# Designing an antibody against a Helicobacter acetyltransferase

The surface this antibody covers on a Helicobacter acetyltransferase is built mostly from loops. It offers a stretch of aromatic side chains, a cluster of asparagines and a few charged residues.

Target sequence: YKCASYISSKAFVWRNVKIGENCFILEDNTLQPFVEIGNNVTLWSGNHLGHRSIVRDNCFITSHCVISGFCEIGENTFIGVNSCVADNVKIARDNFIALGSVINKNTQENTIYRGNPAEAAKISAKKFCKVGG

Starting antibody Fv: VH: EVQLQESGPSLVKPSQTLSLTCSVTGDVEFVLIWSWIRKFPGNKLEYMGYILVDGGTVYHPSLKSRISITRDTSKNQYYLQLNSVTTEDTATYYCASFFQGVWGAGTTVTVSS VL: DIVLTQSPATLSVTPGDSVSLSCRASQSISNALHWYQQKSHESPRLLIKYASTRMSGIPSRFSGSGSGTDFTLSINSVETEDFGMYFCQQSAGLLSTFGGGTKLEIK

Predicted structure:
């Protein structure tokens, strides 16, 4: 039984893209050719899904994420703001990808992956970049 | 782990604004969607709305003219404002993390003159 | 709006009985259906996510099944600690909704 999907008129969806039921695809998303989107997928604003990549059921991808080509995003996975996934990477099911993460290797299921929060270095910016001297 | 705790008044008069605070502690970087949910007398649950880490909000249509969900990331606090309350807004109010299934303890608010 | 209808409203059983709680969605939500337990004076506790995935620490007597519009929470051999309210929640829509609940009580 089919459930309608919402696709913003300001999203760029190539004609060779498949989108399942009950999806919400907001503005400024780019879905390149042969991308497949499963059911119940939410793409918030401004993501890029590279060619031939697959997003499985129940994924929630927030804003400004970049999924490179030939990726697979396993079901029930959350991808936080401004994260990126290298080409040909498989994200396993039930993953939580924290904001700002760089994923360049296949992941294990049911696992949290996080980017590195900014921390102050011991060397000052002026000394490192020789500003003012 | 993430811990959520609601705070605010337990009694509000009709026509006033209900203001609640959700304080978040623990692994706060993993809470990207913050939700407000209320439970009415009689055990009915209503999902009032949520706010994303980037500030985007989604509100229940019946509350859209009266509700505001905001945040202060420097304090790890999330706020609910519900304007022009009536006795029908009497409920236990919860904040919750959307995907982690973690709820605060809840705070009971009575709207009465 | 996606409406979730839970049945029965009340289920009276003796410890040791096996029971099934129903949640029906007004439109297909694939497997985006979650089950919560709420005991008196406690916060809701997530039991099952995505129709059938049991949360860590939840006893194996709890199981979930279904897809599309019809979903079931099963409790094999109810224990005294299992009495309370059970709610379903959908995450398919942009705004989530809850069912009306099923009260599991001692006969």
């Amino acid at each position: 039984y089919k459930c309608a999907s919402y696709i913003s008129s300001k999203a760029f969806v190539w004609r060779n893209v498949k989108i399942g039921e009950n999806c919400f695809i907001l503005e400024d998303n780019t879905l390149q050719p042969f991308v497949e989107i499963g059911n119940n997928v939410t793409l918030w604003s401004g993501n890029h899904l590279g060619h031939r990549s697959i997003v499985r059921d129940n994924c929630f991808i927030t804003s400004h994420c970049v999924i490179s080509g030939f990726c697979e995003i396993g079901e029930n996975t959350f991808i936080g703001v401004n994260s990126c996934v290298a080409d040909n990477v498989k994200i396993a099911r039930d993953n939580f990808i924290a904001l700002g993460s760089v994923i360049n290797k296949n992941t294990q299921e049911n696992t949290i992956y996080r980017g590195n929060p900014a921390e102050a270095a011991k060397i000052s910016a002026k000394k490192f970049c020789k500003v003012g001297g | 782990e993430v811990q959520l705790q609601e705070s605010g008044p337990s009694l509000v008069k009709p026509s006033q604004t209900l203001s609640l605070t959700c304080s978040v502690t623990g692994d706060v970087e993993f809470v990207l969607i913050w939700s407000w949910i209320r439970k009415f007398p009689g055990n009915k649950l209503e999902y009032m709305g949520y706010i994303l880490v980037d500030g985007g909000t989604v509100y229940h249509p019946s509350l859209k003219s009266r509700i505001s969900i905001t945040r202060d990331t420097s304090k790890n606090q999330y706020y609910l404002q519900l304007n022009s309350v009536t006795t029908e807004d009497t409920a236990t109010y919860y904040c919750a993390s959307f995907f982690q299934g973690v709820w605060g303890a809840g705070t009971t608010v009575t709207v009465s003159s | 709006d996606i409406v979730l209808t839970q049945s029965p409203a009340t289920l009276s059983v003796t410890p040791g009985d096996s029971v099934s709680l129903s949640c029906r969605a007004s439109q297909s939500i694939s497997n985006a259906l979650h089950w919560y337990q709420q005991k008196s004076h406690e916060s809701p506790r997530l039991l099952i996510k995505y129709a059938s995935t049991r949360m860590s620490g939840i006893p194996s007597r709890f199981s979930g099944s279904g897809s599309g519009t019809d979903f079931t929470l099963s409790i094999n051999s109810v224990e005294t600690e299992d009495f309370g309210m059970y709610f379903c929640q959908q995450s398919a829509g942009l705004l989530s909704t809850f069912g009306g609940g099923t009260k599991l009580e001692i006969k």

Every structure and outcome here comes from computation, and none has been measured. Antibody residues carry H: or L: for the heavy or light chain, target residues have no prefix, and numbering is sequential along each chain. Each trial mutates the reference, the best design so far.

## Trial 1

True or false: with H:F99L/L:L94S, predicted binding falls below that of the reference? True, it is predicted to bind less well. In the reference, H:F99 rests against F60 and F78, and L:L94 against F24 and W44. The mutant cannot be placed reliably, but smaller side chains plausibly cover these aromatics less well.

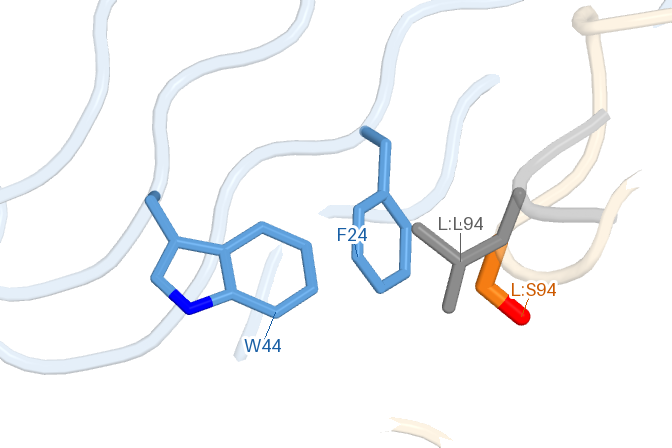
L:L94S beside F24 and W44, with the old side chain gray, the new one orange and target residues blue. Here and below, any dashes link polar atoms that lie close in one sampled model; the text counts only contacts that most of the models share.

## Trial 2

What does H:V58F/L:A92T do to binding? It impairs predicted binding. H:V58 touches W44, while L:A92 sits against N40 and hydrogen-bonds to N22 through its backbone. Both replacements are bulkier and may crowd the interface, though there is no trustworthy pose to check.

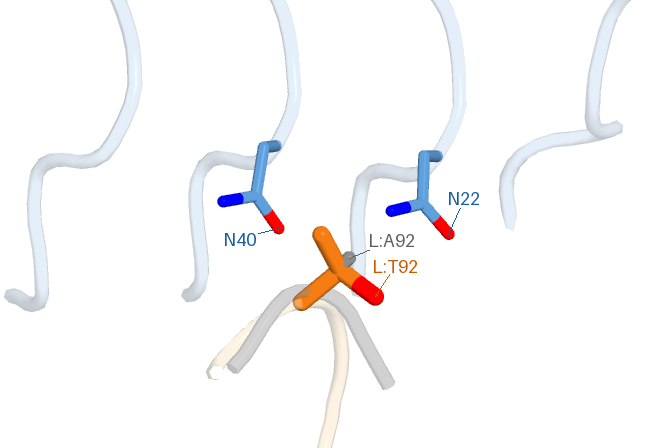
L:A92T near N22 and N40.

## Trial 3

Is H:V53T/L:Y50H an upgrade? No, the prediction is more of a sidegrade, and the reference stays. Threonine only grazes V81, where valine makes a firmer contact. Histidine keeps the tyrosine's contacts with N58 and N76 and adds a hydrogen bond to N76, so a small loss and gain may cancel.

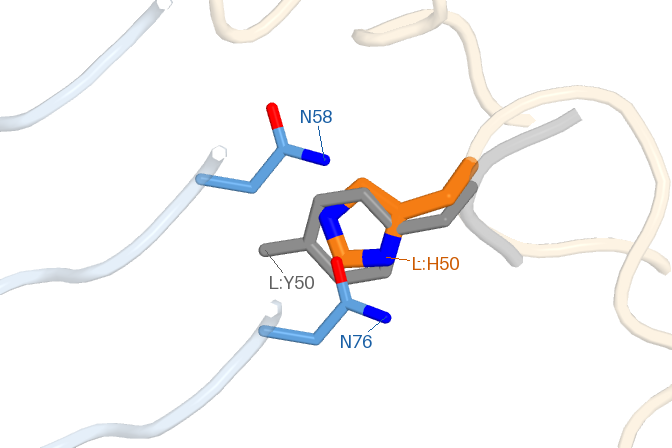
L:Y50H near N58 and N76.

## Trial 4

How does H:D54Q/L:A92Q affect affinity? Predicted affinity decreases. H:D54 hydrogen-bonds to S63, and L:A92 lies close to N22 and N40. The longer glutamines may not fit these short-range contacts, but their placement is uncertain.

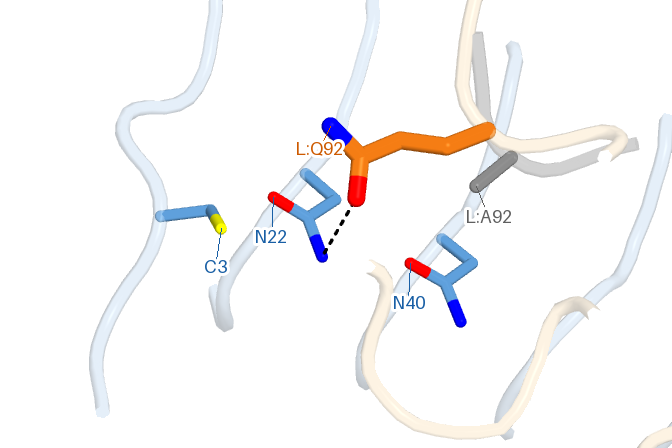
L:A92Q near C3, N22 and N40.

## Trial 5

True or false: with H:F30L/H:Y50F, predicted binding falls below that of the reference? False; it is predicted to bind better and becomes the reference. In CDR-H1, leucine keeps F96 and I112 while giving up A98 and R114. In CDR-H2, H:F50 settles against W44, which tyrosine only brushes, perhaps because the ring fits better without its hydroxyl.

Elsewhere, H:L52 reaches F60, L:L94 leaves W44, and hydrogen bonding to N22 passes from L:A92 to L:Q27 and L:S28. Neither mutation can take the credit alone.

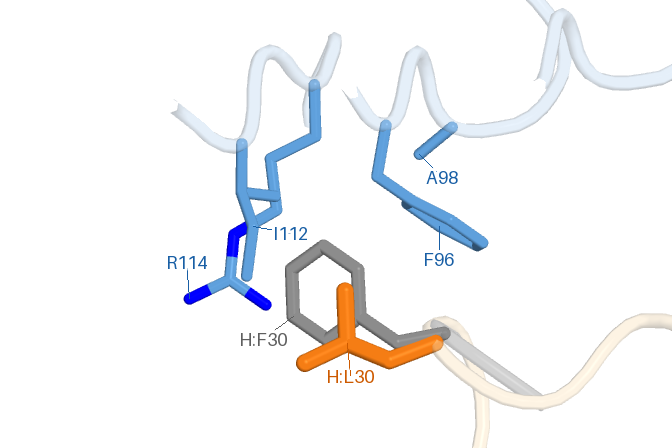
H:F30L near F96, A98, I112 and R114.

## Trial 6

What does H:V31I/L:L94V do to binding? It weakens modelled binding. Neither H:V31 nor H:I31 holds a steady target contact, and L:V94 touches F24 as leucine does. H:L32 gains G80 and L99, but L:Q27 loses its hydrogen bond to N22, which may contribute to the decline.

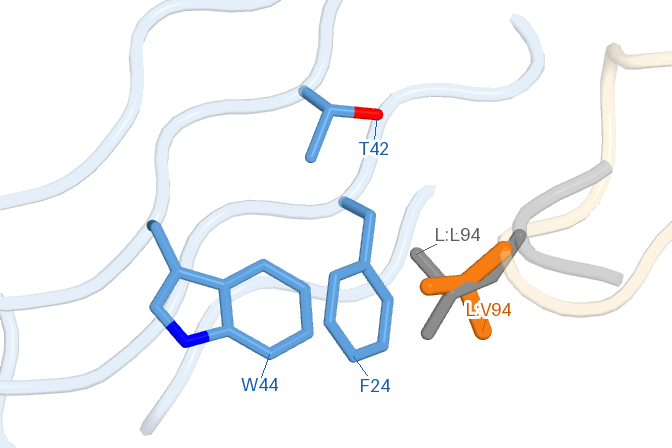
L:L94V near F24, T42 and W44.

## Trial 7

Is H:V31I/H:L32D/L:L94V an upgrade? Yes, a predicted upgrade, and all three mutations carry forward. Only H:L32D distinguishes this design from trial 6, so it makes the difference in this background.

Aspartate keeps the leucine's contact with F96 but leaves F78, as does H:I33. H:I31 now meets L99, H:F99 reaches F96, H:L52 touches T62, and L:K49 forms a salt bridge with D94, while L:V94 stays on F24. The aspartate makes no salt bridge with the target itself, so it may act by letting its neighbours settle differently.

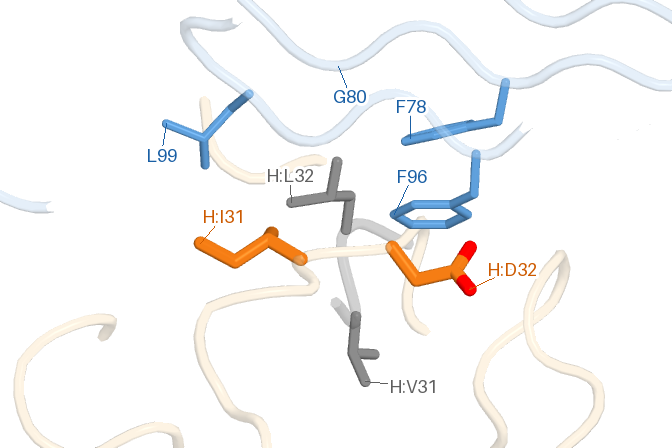
H:L32D and H:V31I near F78, G80, F96 and L99.

## Trial 8

How does H:F50M/L:S28Y/L:A92L affect affinity? Computed affinity drops. Methionine still touches W44, and leucine still touches N22 and N40. L:Y28, however, loses the serine's backbone hydrogen bond to N22 and merely skims Y1, C3 and E21. The links from L:Q27 to N22, L:I29 to N40 and L:K49 to D94 also go. Although L:G93 gains a backbone bond to N40, added bulk seems to disturb this polar patch.

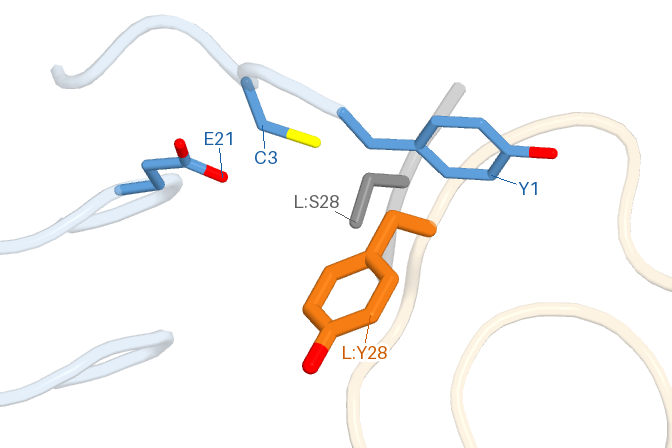
L:S28Y near Y1, C3 and E21.

## Trial 9

True or false: with H:F99L/L:Y50L, predicted binding falls below that of the reference? True, it is predicted to bind far less well. H:L99 retains F78 and F96 but loses F60, and L:L50 leaves N58 and N76 for D94. Light-chain hydrogen bonds to N22 and N40 vanish, along with the D94 salt bridge. Together with trial 1, this suggests that the H:F99 ring matters, though neither trial isolates it.

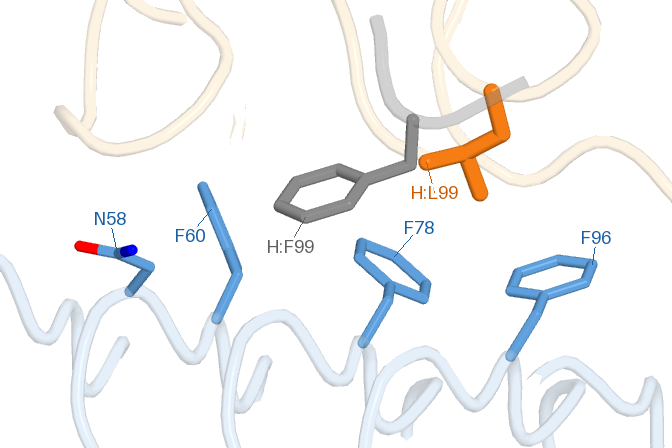
H:F99L near N58, F60, F78 and F96.

## Trial 10

What does H:E29R/L:I29L/L:A92K do to binding? It severely impairs predicted binding. In the reference, H:E29 pairs with R114 and touches P117, the L:I29 backbone bonds to N40, and L:A92 fits against N22 and N40. No reliable pose emerges for the mutant. Repulsion between the new arginine and R114 is a plausible cause, as is crowding by lysine.

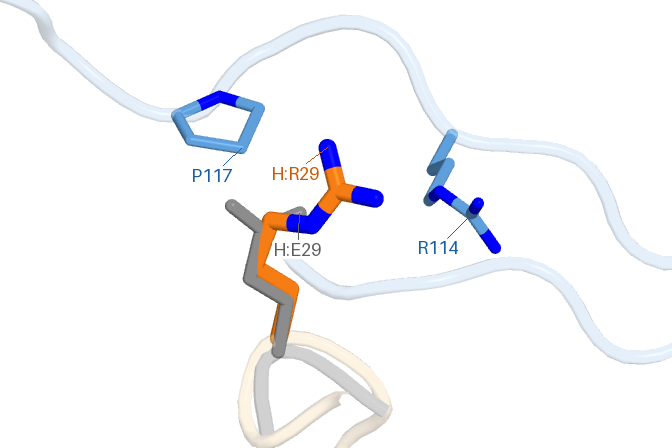
H:E29R near R114 and P117.

## Trial 11

Is H:L30I/L:V94S an upgrade? No, a large predicted downgrade. Isoleucine, which branches closer to the backbone than leucine, keeps F96 but loses I112, and H:L52 slips off T62. Serine still touches F24 but offers it less nonpolar surface than valine. These modest changes do not fully explain so large a drop.

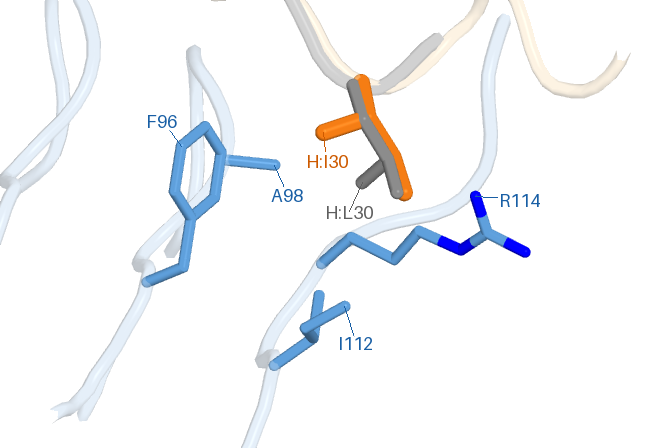
H:L30I near F96, A98, I112 and R114.

## Trial 12

How does H:E29K/L:N31R/L:V94T affect affinity? Predicted affinity decreases sharply. The mutations replace a salt-bridge partner of R114, a hydrogen-bond partner of N58 and a nonpolar neighbour of F24, and the new contacts cannot be modelled with confidence. As in trial 10, a positive charge near R114 is a suspect, but the other mutations may share the blame.

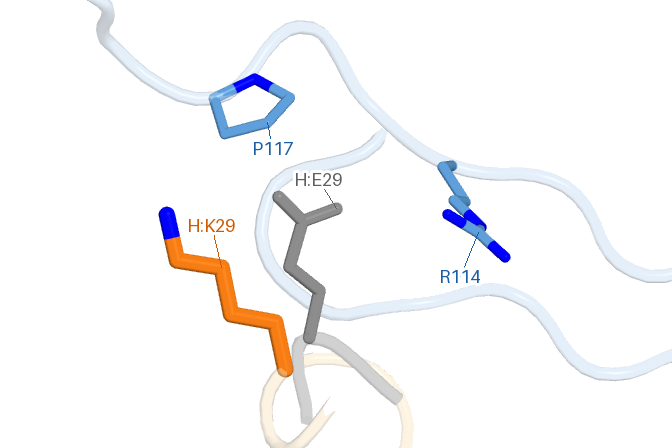
H:E29K near R114 and P117.

## Trial 13

True or false: with H:L30I/H:I33P, predicted binding falls below that of the reference? True, it is expected to bind less well. This time H:I30 keeps both F96 and I112, while H:P33 trades F60 for F78. The contacts of H:I31 with L99, H:L52 with T62 and L:K49 with D94 disappear. Proline restricts the backbone and may reshape the loop, though H:L30I could also contribute.

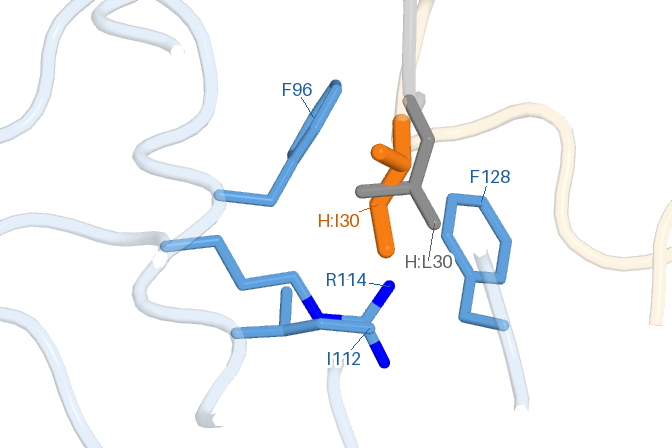
H:L30I near F96, I112, R114 and F128, with the old binder laid onto the new pose.

## Trial 14

What does H:D27Y/L:S28Y do to binding? It greatly weakens modelled binding. H:Y27 gives up the aspartate's salt bridge with R114 and finds no lasting contact. L:Y28 only brushes E21, N39 and N40, and both it and L:Q27 lose their hydrogen bonds to N22, as in trial 8. New bonds from L:S30 to D57 and the L:A92 backbone to N22 apparently cannot compensate.

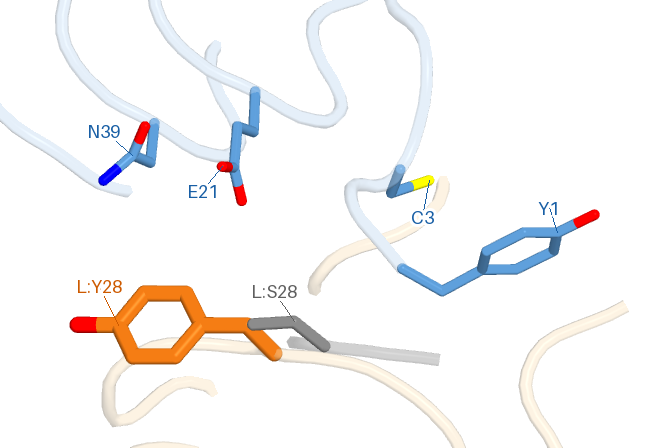
L:S28Y near Y1, C3, E21 and N39.

## Trial 15

Is H:I31V/H:L52A/L:V94L an upgrade? No, a predicted downgrade. The two restored starting residues keep their contacts, H:V31 with L99 and L:L94 with F24. H:L52 spans W44, F60 and T62, whereas alanine reaches only W44. H:V58 also leaves W44, while H:D54 gains a hydrogen bond to it. Lost nonpolar coverage is a likely explanation.

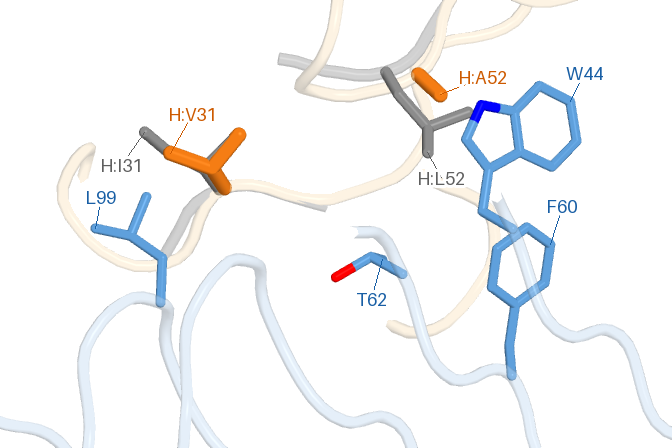
H:I31V and H:L52A near W44, F60, T62 and L99.

## Trial 16

How does H:V58A/L:G93W affect affinity? Predicted affinity increases, and both mutations are kept. Where glycine in CDR-L3 has no steady contact, tryptophan lies against N22 and F24. Its broad ring plausibly outweighs alanine's fainter contact with W44, although the mutations are not tested separately. H:L30 gains R114, H:I33 regains F78 and L:S30 bonds to N39, while the H:L52 contact with T62 and the D94 salt bridge are lost.

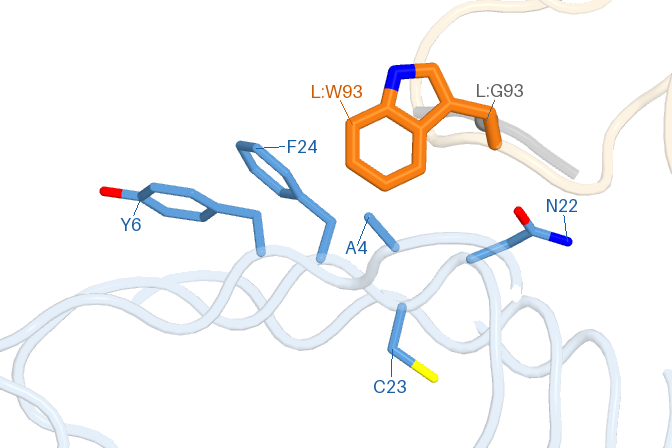
L:G93W near A4, Y6, N22, C23 and F24.

## What the target wants

The best design comes from trial 16. It carries H:F30L/H:V31I/H:L32D/H:Y50F/H:V58A/L:G93W/L:L94V and is predicted to bind far better than the start, with a confidently modelled interface.

Final sequence: VH: EVQLQESGPSLVKPSQTLSLTCSVTGDVELIDIWSWIRKFPGNKLEYMGFILVDGGTAYHPSLKSRISITRDTSKNQYYLQLNSVTTEDTATYYCASFFQGVWGAGTTVTVSS VL: DIVLTQSPATLSVTPGDSVSLSCRASQSISNALHWYQQKSHESPRLLIKYASTRMSGIPSRFSGSGSGTDFTLSINSVETEDFGMYFCQQSAWVLSTFGGGTKLEIK

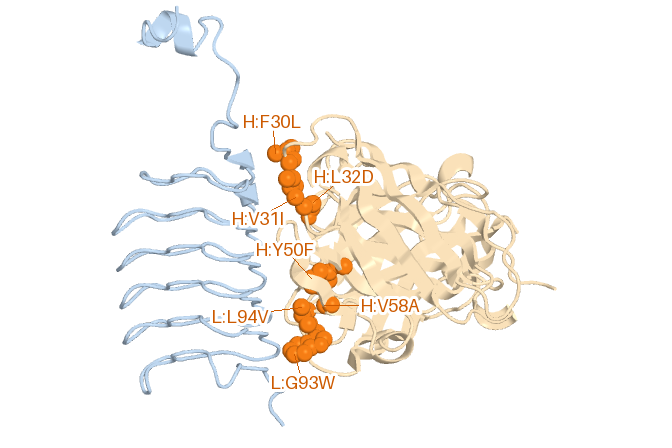
The final complex, with the target pale blue, the binder pale orange and side chains that differ from the start as orange spheres.

The predictions favor nonpolar coverage of the target's aromatics: H:F99 against F60, F78 and F96, H:I33 against F60 and F78, H:F50 and H:L52 against W44 and F60, and L:W93 and L:V94 against F24. In CDR-H1 they favor leucine at H:30 beside I112, and aspartate at H:32 in combination with H:I31, which reaches L99.

Around this core, they favor acidic H:D27 and H:E29 near R114. They also favor a light chain that hydrogen-bonds to N22, N39, N40 and N58 through L:Q27 to L:N31, with small residues at L:28 and L:92 and a polar ring at L:50. The D94 salt bridge appears dispensable.

The changes to avoid are positive charge near R114, bulk at L:28 or L:92, isoleucine at H:30, proline at H:33, polar residues at L:94, and smaller side chains at H:52 or H:99. Each appears only alongside other mutations, so these cautions remain inferences from the predictions.